The target is a 2Fe-2S ferredoxin-type domain-containing protein from Acetobacteraceae.

Target sequence: MARVENTMSDQAFDVVLARSGRTVHVSAGQSIANALLDAGIDVAVACEEGMCGACVVPLLAGEADHRDTVLGDDEQQRAIALCCSRARTPSLTLDM

Starting antibody Fv, numbered sequentially along each chain: VH: QVQLQESGPGLVKPSQTLSLTCTVSAYSKKQKLQINWIRQHPGKGLEWIGYIHTNGPTDYNPSLKSRVTISRDTSKNQFSLKLSSVTAADTAVYYCARETLVSRYLSWGQGTTLTVSS VL: DIQMTQSPSSLSASVGDRVTITCRASQNIQYWLAWYQQKPGKVPKPLIYSADRLQSGVPSRFSGSGSGTDFTLTISSLQPEDVATYFCHQAFNFLFTFGAGTKLELK

In silico complex, binder last:
Amino acid sequence: MARVENTMSDQAFDVVLARSGRTVHVSAGQSIANALLDAGIDVAVACEEGMCGACVVPLLAGEADHRDTVLGDDEQQRAIALCCSRARTPSLTLDM
Amino acid sequence: QVQLQESGPGLVKPSQTLSLTCTVSAYSKKQKLQINWIRQHPGKGLEWIGYIHTNGPTDYNPSLKSRVTISRDTSKNQFSLKLSSVTAADTAVYYCARETLVSRYLSWGQGTTLTVSS
Amino acid sequence: DIQMTQSPSSLSASVGDRVTITCRASQNIQYWLAWYQQKPGKVPKPLIYSADRLQSGVPSRFSGSGSGTDFTLTISSLQPEDVATYFCHQAFNFLFTFGAGTKLELK
Repeated sequence: MARVENTMSDQAFDVVLARSGRTVHVSAGQSIANALLDAGIDVAVACEEGMCGACVVPLLAGEADHRDTVLGDDEQQRAIALCCSRARTPSLTLDM
Repeated sequence: QVQLQESGPGLVKPSQTLSLTCTVSAYSKKQKLQINWIRQHPGKGLEWIGYIHTNGPTDYNPSLKSRVTISRDTSKNQFSLKLSSVTAADTAVYYCARETLVSRYLSWGQGTTLTVSS
Repeated sequence: DIQMTQSPSSLSASVGDRVTITCRASQNIQYWLAWYQQKPGKVPKPLIYSADRLQSGVPSRFSGSGSGTDFTLTISSLQPEDVATYFCHQAFNFLFTFGAGTKLELK
């Protein structure tokens, strides 16, 4: 896997919101949190750097690329920090 | 399953600093925790005091912020609450509680009663 | 601060009654609401998280509903052991706030 310093950008992906049924596109240069906010979906954020946990939501499907410092190993399969983490799969499904 | 136990002096005189300890047991090294302090005045509702996350961040109730410090002893799996300049209004049951970030609910300790009295 | 207005402050009901308790948030908190039961002399016990998710070990007669600003806790058929004070809790942000509580008594 190429390091971030050696690649131009992250890849785009989709987020499926299980509670609402909406699908939101996340652009390569855009955080999940900002994509949701642009779509009119409020997201609680505080530090926006993955340190405080305010933006953590349950992950129902897909594989996250975890970039936060708040989730323990036991939580990473079941949650994602929207302010900083991304997807390893074409889509993620969130309990939102 | 993480378990929480509060301990403290039971009785404190006005103007002194209250110091309480929350001891955490059954804690996996892989877990990260958010520990909250919450109090309940006699016959009244619940008041959030503040939190500390094991990765460092803290925050406090604005109404108490000038008098409160929450800290962690990393060597002992202990979290502490200090509340300065106490008055009779600080008499309450004090709880520590763990929040799970995934589900955002609180798992409460057993509570410790603090009375402020001359 | 996000204010949580809980009603009623107290109520009496008979065994078998359907009981509803409400909380209203002063702003949109999505579904980040939890409910707790506190029996006299005991610590609060989680019942519901994320507005409508039943905590493990909680009887199925308890349910939660709502999103945004208006939330309801329902006991479908009141049992004697359900006598307690019930609190709502917003966890949308880390400045946690609680409803004032609802004291539930038997008639």

Every structure and effect here comes from comparing computed predictions, not from measurement.

## Mutant 1

In CDR-L1, light Y31 rests against target R19, D95 and M96 and hydrogen-bonds to the D95 backbone, while light W32 covers target P58. With light Y31->W and W32->F, would the complex be more or less stable?

About equally stable, by prediction, so the starting design remains the reference. W31 keeps R19 and M96 but loses D95, and F32 only grazes target V56 and V57. Light Q30 gains contact with target D42, which may offset these losses.

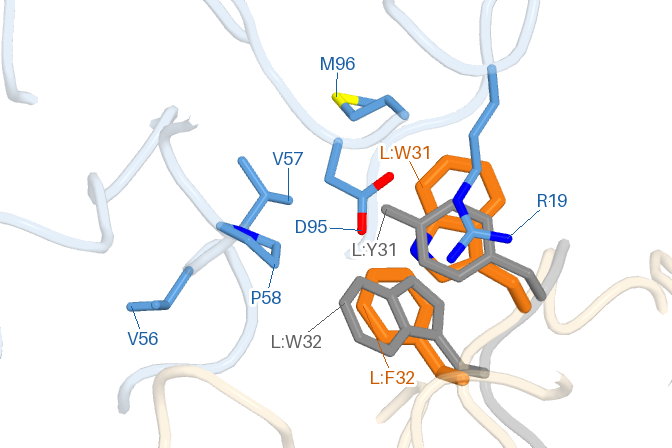
Light Y31->W and W32->F near target R19, P58, D95 and M96, with old side chains gray, new ones orange and target residues blue. Here and below, any dashes link polar atoms that lie close in one sampled model; the text follows the consensus of the predictions, so the two can differ.

## Mutant 2

Light F94, in CDR-L3, lies against the target loop at C52, G53 and A54. Is light F94->Y a gain or a loss for binding?

A predicted gain, and this mutant becomes the reference. Y94 retains only the A54 contact, so the contacts do not explain the result. Its hydroxyl may suit a loop with exposed backbone.

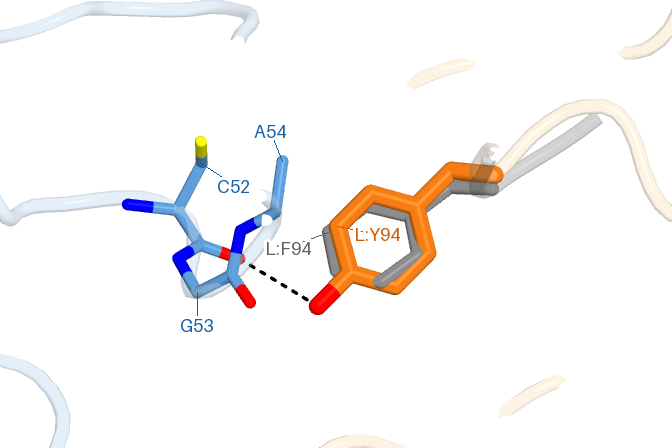
Light F94->Y beside target C52, G53 and A54.

## Mutant 3

In CDR-H3, heavy R98 has no lasting contact, while heavy V102 meets target P58, E75, R78 and A79. Light Y31 holds target R19, D95 and M96. Good or bad for binding: heavy R98->H and V102->I with light Y31->V?

Bad, the prediction says. H98 stays clear of the target and I102 keeps the same partners, but V31 reaches only R19. Heavy K32 also loses target G72, and heavy H53 its hydrogen bond to target V70. The shortened side chain at light 31 is a plausible cause, though it is not tested alone.

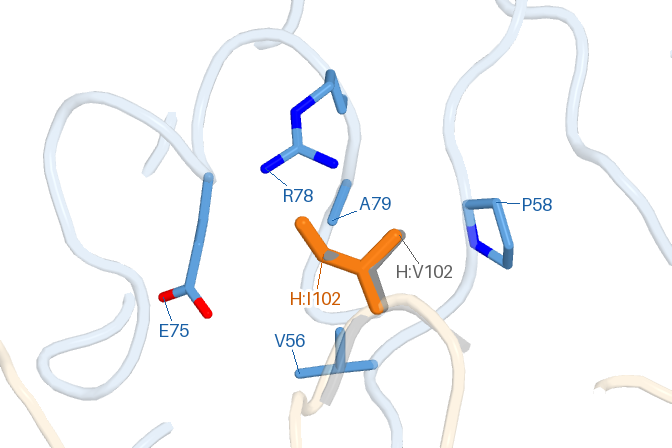
Heavy V102->I among target P58, E75, R78 and A79.

## Mutant 4

In CDR-H2, heavy Y51 brushes target C52, and heavy H53 leans on target V70 and hydrogen-bonds to its backbone. Heavy L101, in CDR-H3, also touches V70. Are heavy Y51->F, H53->V and L101->S an improvement or a regression?

A large predicted regression. The complex cannot be placed reliably, so there are no new contacts to read. Removing a hydrogen-bonding ring and a hydrophobic side chain from around V70 at once may undo this part of the interface.

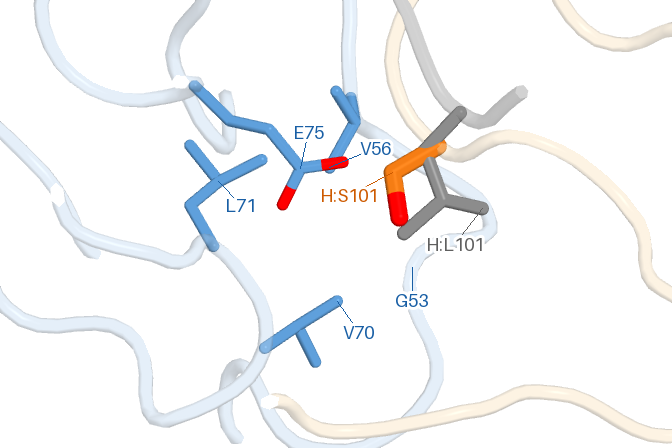
Heavy L101->S with target G53, V56, V70 and L71.

## Mutant 5

Heavy L101 sits against target V70. Before heavy L101->I goes on the order sheet, does it hurt binding?

Yes, predicted binding suffers. I101 keeps V70 and adds target G53 and V56, but neighboring heavy V102 loses target R78. Branching closer to the backbone may shift the loop, outweighing the added contacts.

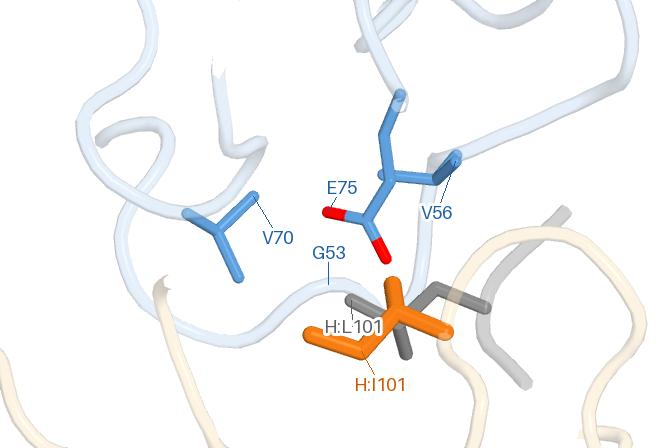
Heavy L101->I near target G53, V56 and V70.

## Mutant 6

Heavy Q31, in CDR-H1, skims target D74. Light Y31 holds target R19, D95 and M96, and light R53, in CDR-L2, forms a salt bridge with D95 while lying near the like-charged R19. Would heavy Q31->Y with light Y31->W and R53->D make the complex more or less stable?

Less stable, as modelled. Heavy Y31 settles against D74 and light Y94 gains target C52, but light W31 and D53 both release D95, and heavy V102 loses target P58. Since W31 is tolerated in mutant 1, losing both links to D95 may be the difference.

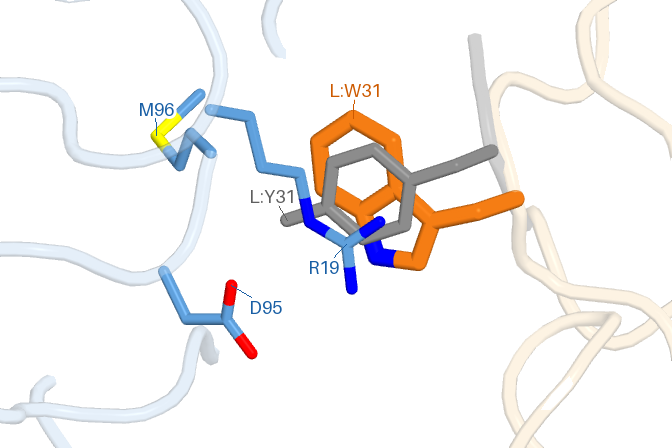
Light Y31->W beside target R19, D95 and M96.

## Mutant 7

Heavy E99 and S103, both in CDR-H3, make no lasting contact with the target. Are heavy E99->F and S103->E a gain or a loss?

Seemingly a gain in predicted binding, and both join the reference. E103 forms a salt bridge with R78 on a target helix, while F99 stays out of contact. The charge pair is the likeliest reason, although F99 could help by shaping the loop.

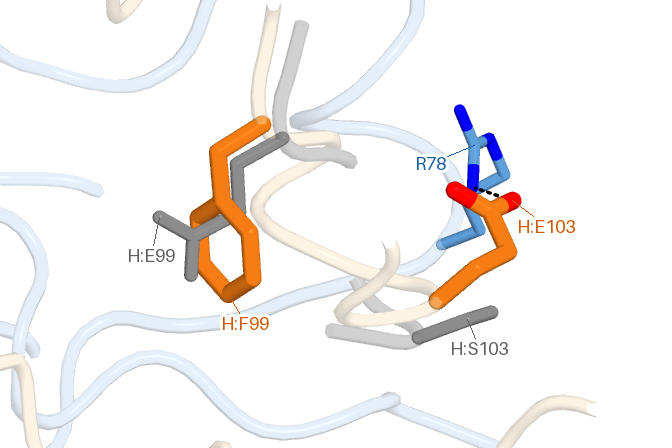
Heavy S103->E and E99->F with target R78.

## Mutant 8

Heavy L101 touches target V70, and light F92, in CDR-L3, touches target A44. Good or bad for binding: heavy L101->Y with light F92->L?

Bad, according to the prediction. Y101 spreads over target G53, V56, V70 and L71, and L92 keeps A44. Hydrogen bonds appear from heavy R104 to target A54 and from light N28 to target D42, while heavy V102 loses target P58. The mostly richer contacts do not explain the decline, though burying tyrosine's hydroxyl among nonpolar residues could be costly.

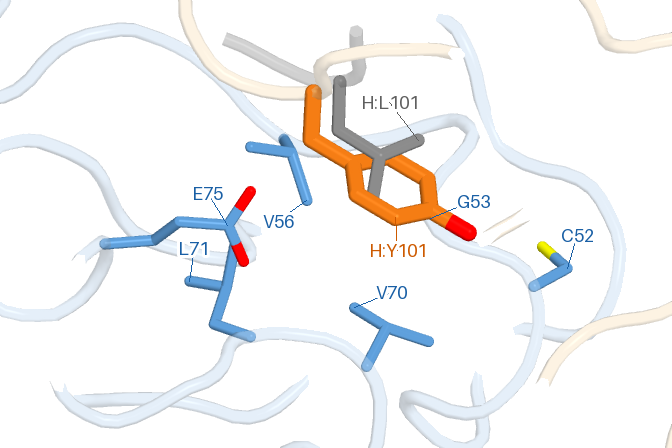
Heavy L101->Y among target G53, V56, V70 and L71.

## Mutant 9

Heavy L101 still contacts target V70, but the reference now carries heavy F99 and E103. In this setting, is heavy L101->I an improvement or a regression?

Neither; it is predicted to perform on par, and the reference stands. I101 trades V70 for target V56, and light Y94 loses a hydrogen bond to the target A54 backbone. The contrast with mutant 5 suggests that this mutation's effect depends on the surrounding loop.

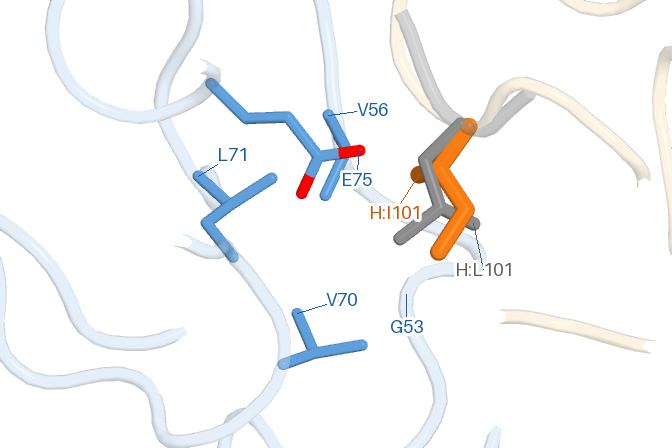
Heavy L101->I near target V56 and V70.

## Mutant 10

Heavy P57, in CDR-H2, rests on target M51, heavy L101 touches target V70, and light A91, in CDR-L3, has no lasting contact. Would ordering heavy P57->N and L101->I with light A91->G hurt binding?

No, it is predicted to help, and all three enter the reference. N57 keeps M51, I101 moves to target V56, and G91 makes no contact. Heavy R104 gains a hydrogen bond to the target A54 backbone as light Y94 loses its own, and heavy V102 loses target P58. Because L101->I alone is neutral here, the gain probably involves N57 or G91, perhaps through greater loop freedom.

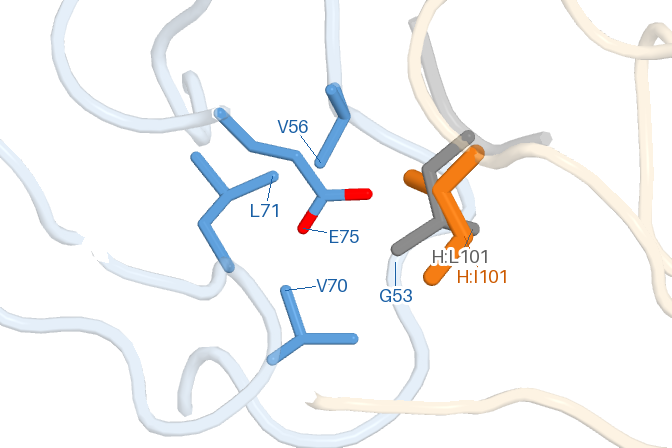
Heavy L101->I with target G53, V56, V70 and L71.

## Mutant 11

Heavy R98 grazes target E75, heavy I101 contacts target V56, and light F92 contacts target A44. With heavy R98->Y and I101->F plus light F92->Y, would the complex be more or less stable?

About equally stable in the prediction, so none is kept. Y98 makes no contact, and F101 shifts to target G53, V70 and L71. Y92 keeps A44 and, along with light Q30, gains a hydrogen bond to target D42. Heavy K32 loses its bond to target T69 and heavy V102 loses target A79, so gains and losses may cancel.

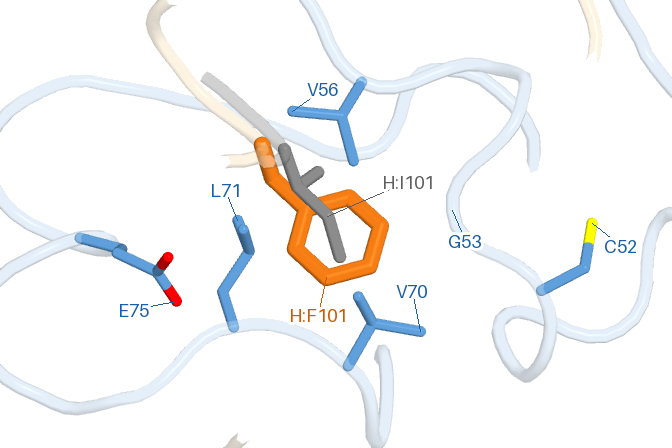
Heavy I101->F among target G53, V56, V70 and L71.

## Mutant 12

Light R53 now lies near the like-charged target R19 without a salt bridge, and light F92 covers target A44. Are light R53->N and F92->G a gain or a loss?

Seemingly a wash for predicted binding. N53 is out of contact, G92 scarcely reaches A44, and light Y94 loses target G53 and A54. Relief of charge repulsion may balance the lost packing, or neither position may contribute much.

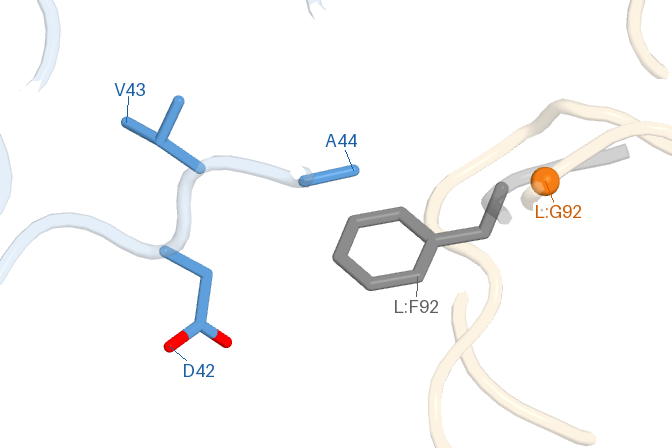
Light F92->G beside target D42, V43 and A44.

## Mutant 13

Heavy I101 contacts target V56, and light N28, in CDR-L1, brushes target D42. Good or bad for binding: heavy I101->L with light N28->P?

Neither, by prediction, and the reference is unchanged. L101 lies against target V70 and L71, while P28 makes no contact. As in mutant 9, leucine and isoleucine seem to serve equally in this loop by using different parts of one nonpolar patch.

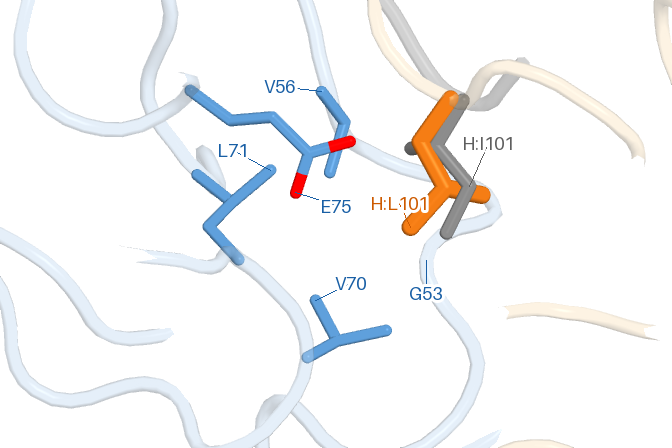
Heavy I101->L near target V56, V70 and L71.

## Mutant 14

Heavy Y51 skims target C52. Heavy N55, in CDR-H2, hydrogen-bonds to the backbones of target M51 and T69 and to the T69 side chain. Light Y94 lies along target C52 to A54, bonding to the G53 backbone. Are heavy Y51->F and N55->Y with light Y94->L an improvement or a regression?

A predicted regression. F51 makes no contact, Y55 keeps the M51 bond but trades T69 for packing against target V70, and L94 touches only C52. Heavy N57 also loses M51. Fresh packing by heavy K32 and I101 apparently cannot replace the hydrogen bonds, though no single mutation can be blamed.

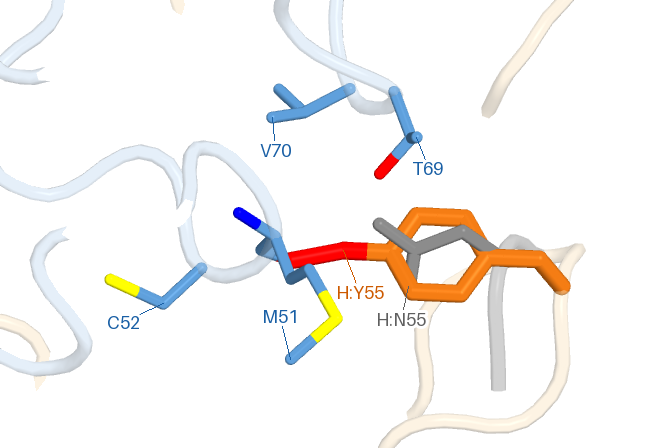
Heavy N55->Y among target M51, C52, T69 and V70.

## Mutant 15

Heavy D59, in CDR-H2, has no lasting contact with the target. If heavy D59->N goes on order, does binding suffer?

No, it is predicted to be essentially neutral, and D59 stays. N59 is also out of contact, though heavy N57 gains target C52. The charge here is probably too far from the target to matter.

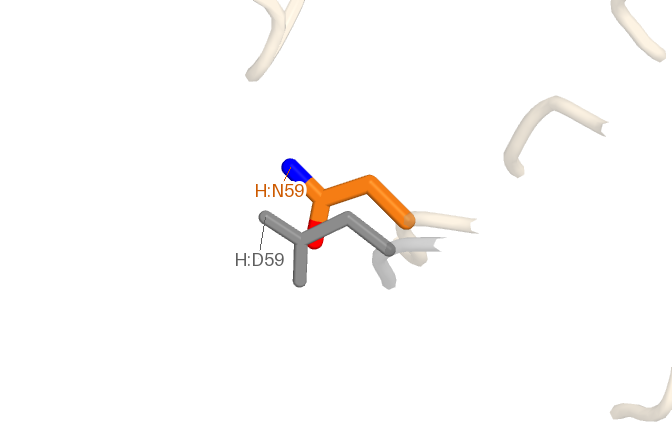
Heavy D59->N, with no target residue close enough to be drawn.

## Mutant 16

Light Q30, in CDR-L1, hydrogen-bonds to the target D42 backbone, and light L95, in CDR-L3, has no lasting contact. Would light Q30->N and L95->P make the complex more or less stable?

More stable, as computed, and this mutant becomes the reference. N30 keeps the D42 bond and P95 makes no contact. Light Y31 adds a hydrogen bond to the target D95 side chain, light N93 reaches target A44, and light Y94 leaves target G53 and A54 to bond with the C52 backbone. The shorter amide may draw CDR-L1 closer, or proline may stiffen CDR-L3; their effects are not separated.

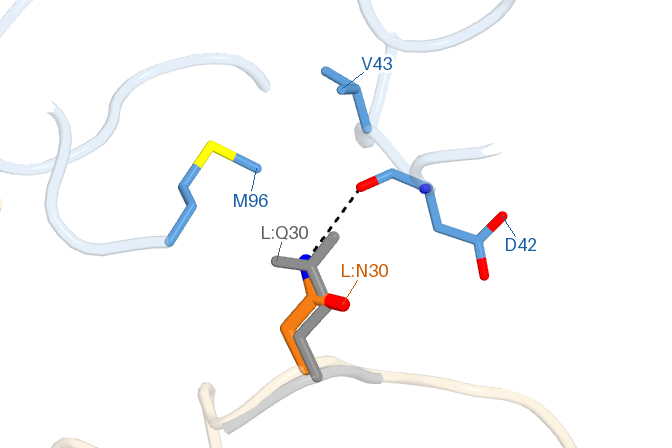
Light Q30->N near target D42, V43 and M96.

## Mutant 17

Light Y31 rests against target R19 and D95, hydrogen-bonding to both the backbone and side chain of D95. Light N93 touches target A44. Are light Y31->D and N93->M a gain or a loss?

A large predicted loss. D31 forms a salt bridge with R19 but gives up D95, and M93 loses A44. Light N30 drops its bond to target D42, and light W32 slips from target P58 to V57. A short acid probably cannot replace the ring and may repel D95, although M93 could share the blame.

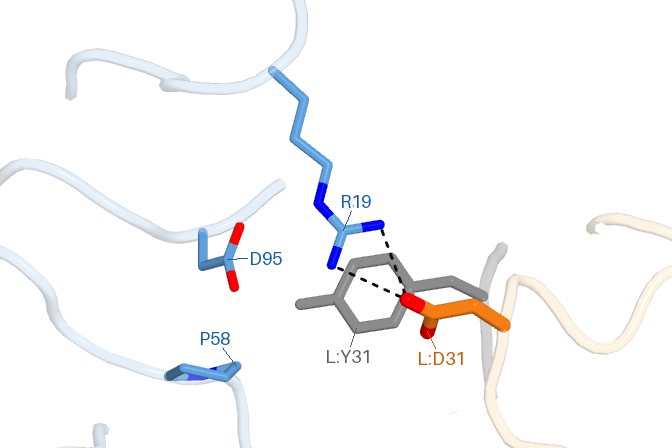
Light Y31->D beside target R19, P58 and D95.

## What the predictions favor

The best design is mutant 16, predicted to bind far better than the start, with a confidently modelled interface. It carries heavy P57->N, E99->F, L101->I and S103->E, and light Q30->N, A91->G, F94->Y and L95->P.

Final sequence: VH: QVQLQESGPGLVKPSQTLSLTCTVSAYSKKQKLQINWIRQHPGKGLEWIGYIHTNGNTDYNPSLKSRVTISRDTSKNQFSLKLSSVTAADTAVYYCARFTIVERYLSWGQGTTLTVSS VL: DIQMTQSPSSLSASVGDRVTITCRASQNINYWLAWYQQKPGKVPKPLIYSADRLQSGVPSRFSGSGSGTDFTLTISSLQPEDVATYFCHQGFNYPFTFGAGTKLELK

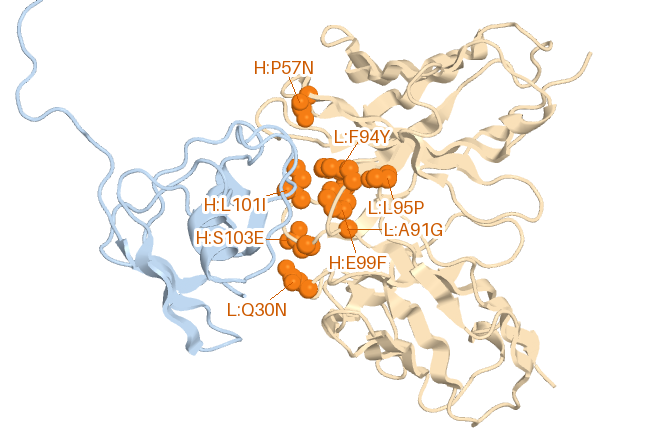
The whole final complex, with the target pale blue, the binder pale orange and side chains that differ from the start as orange spheres.

On the heavy chain, the predictions favor polar side chains that bond to the target's loop backbones: K32 to T69, H53 to V70, N55 to M51 and T69, and R104 to A54 and V56. They favor leucine or isoleucine at heavy 101 for the target's V56 and V70 patch, with phenylalanine tolerated. Beside it, a small hydrophobic residue at heavy 102 and an acid at heavy 103 suit target R78 and its neighbors.

On the light chain, they favor aromatics at 31 and 32 against target R19, D95 and P58, an amide at 30 for the target D42 backbone, and tyrosine at 94 for the target C52 loop. Light 92 and heavy 59 appear more forgiving.

The changes to avoid, each seen only in combination, are small or acidic residues at light 31, stripping heavy 53 and 101 away from target V70 together, and replacing the hydrogen-bonding residues at heavy 55 and light 94. Extra contacts alone do not reliably improve predicted binding.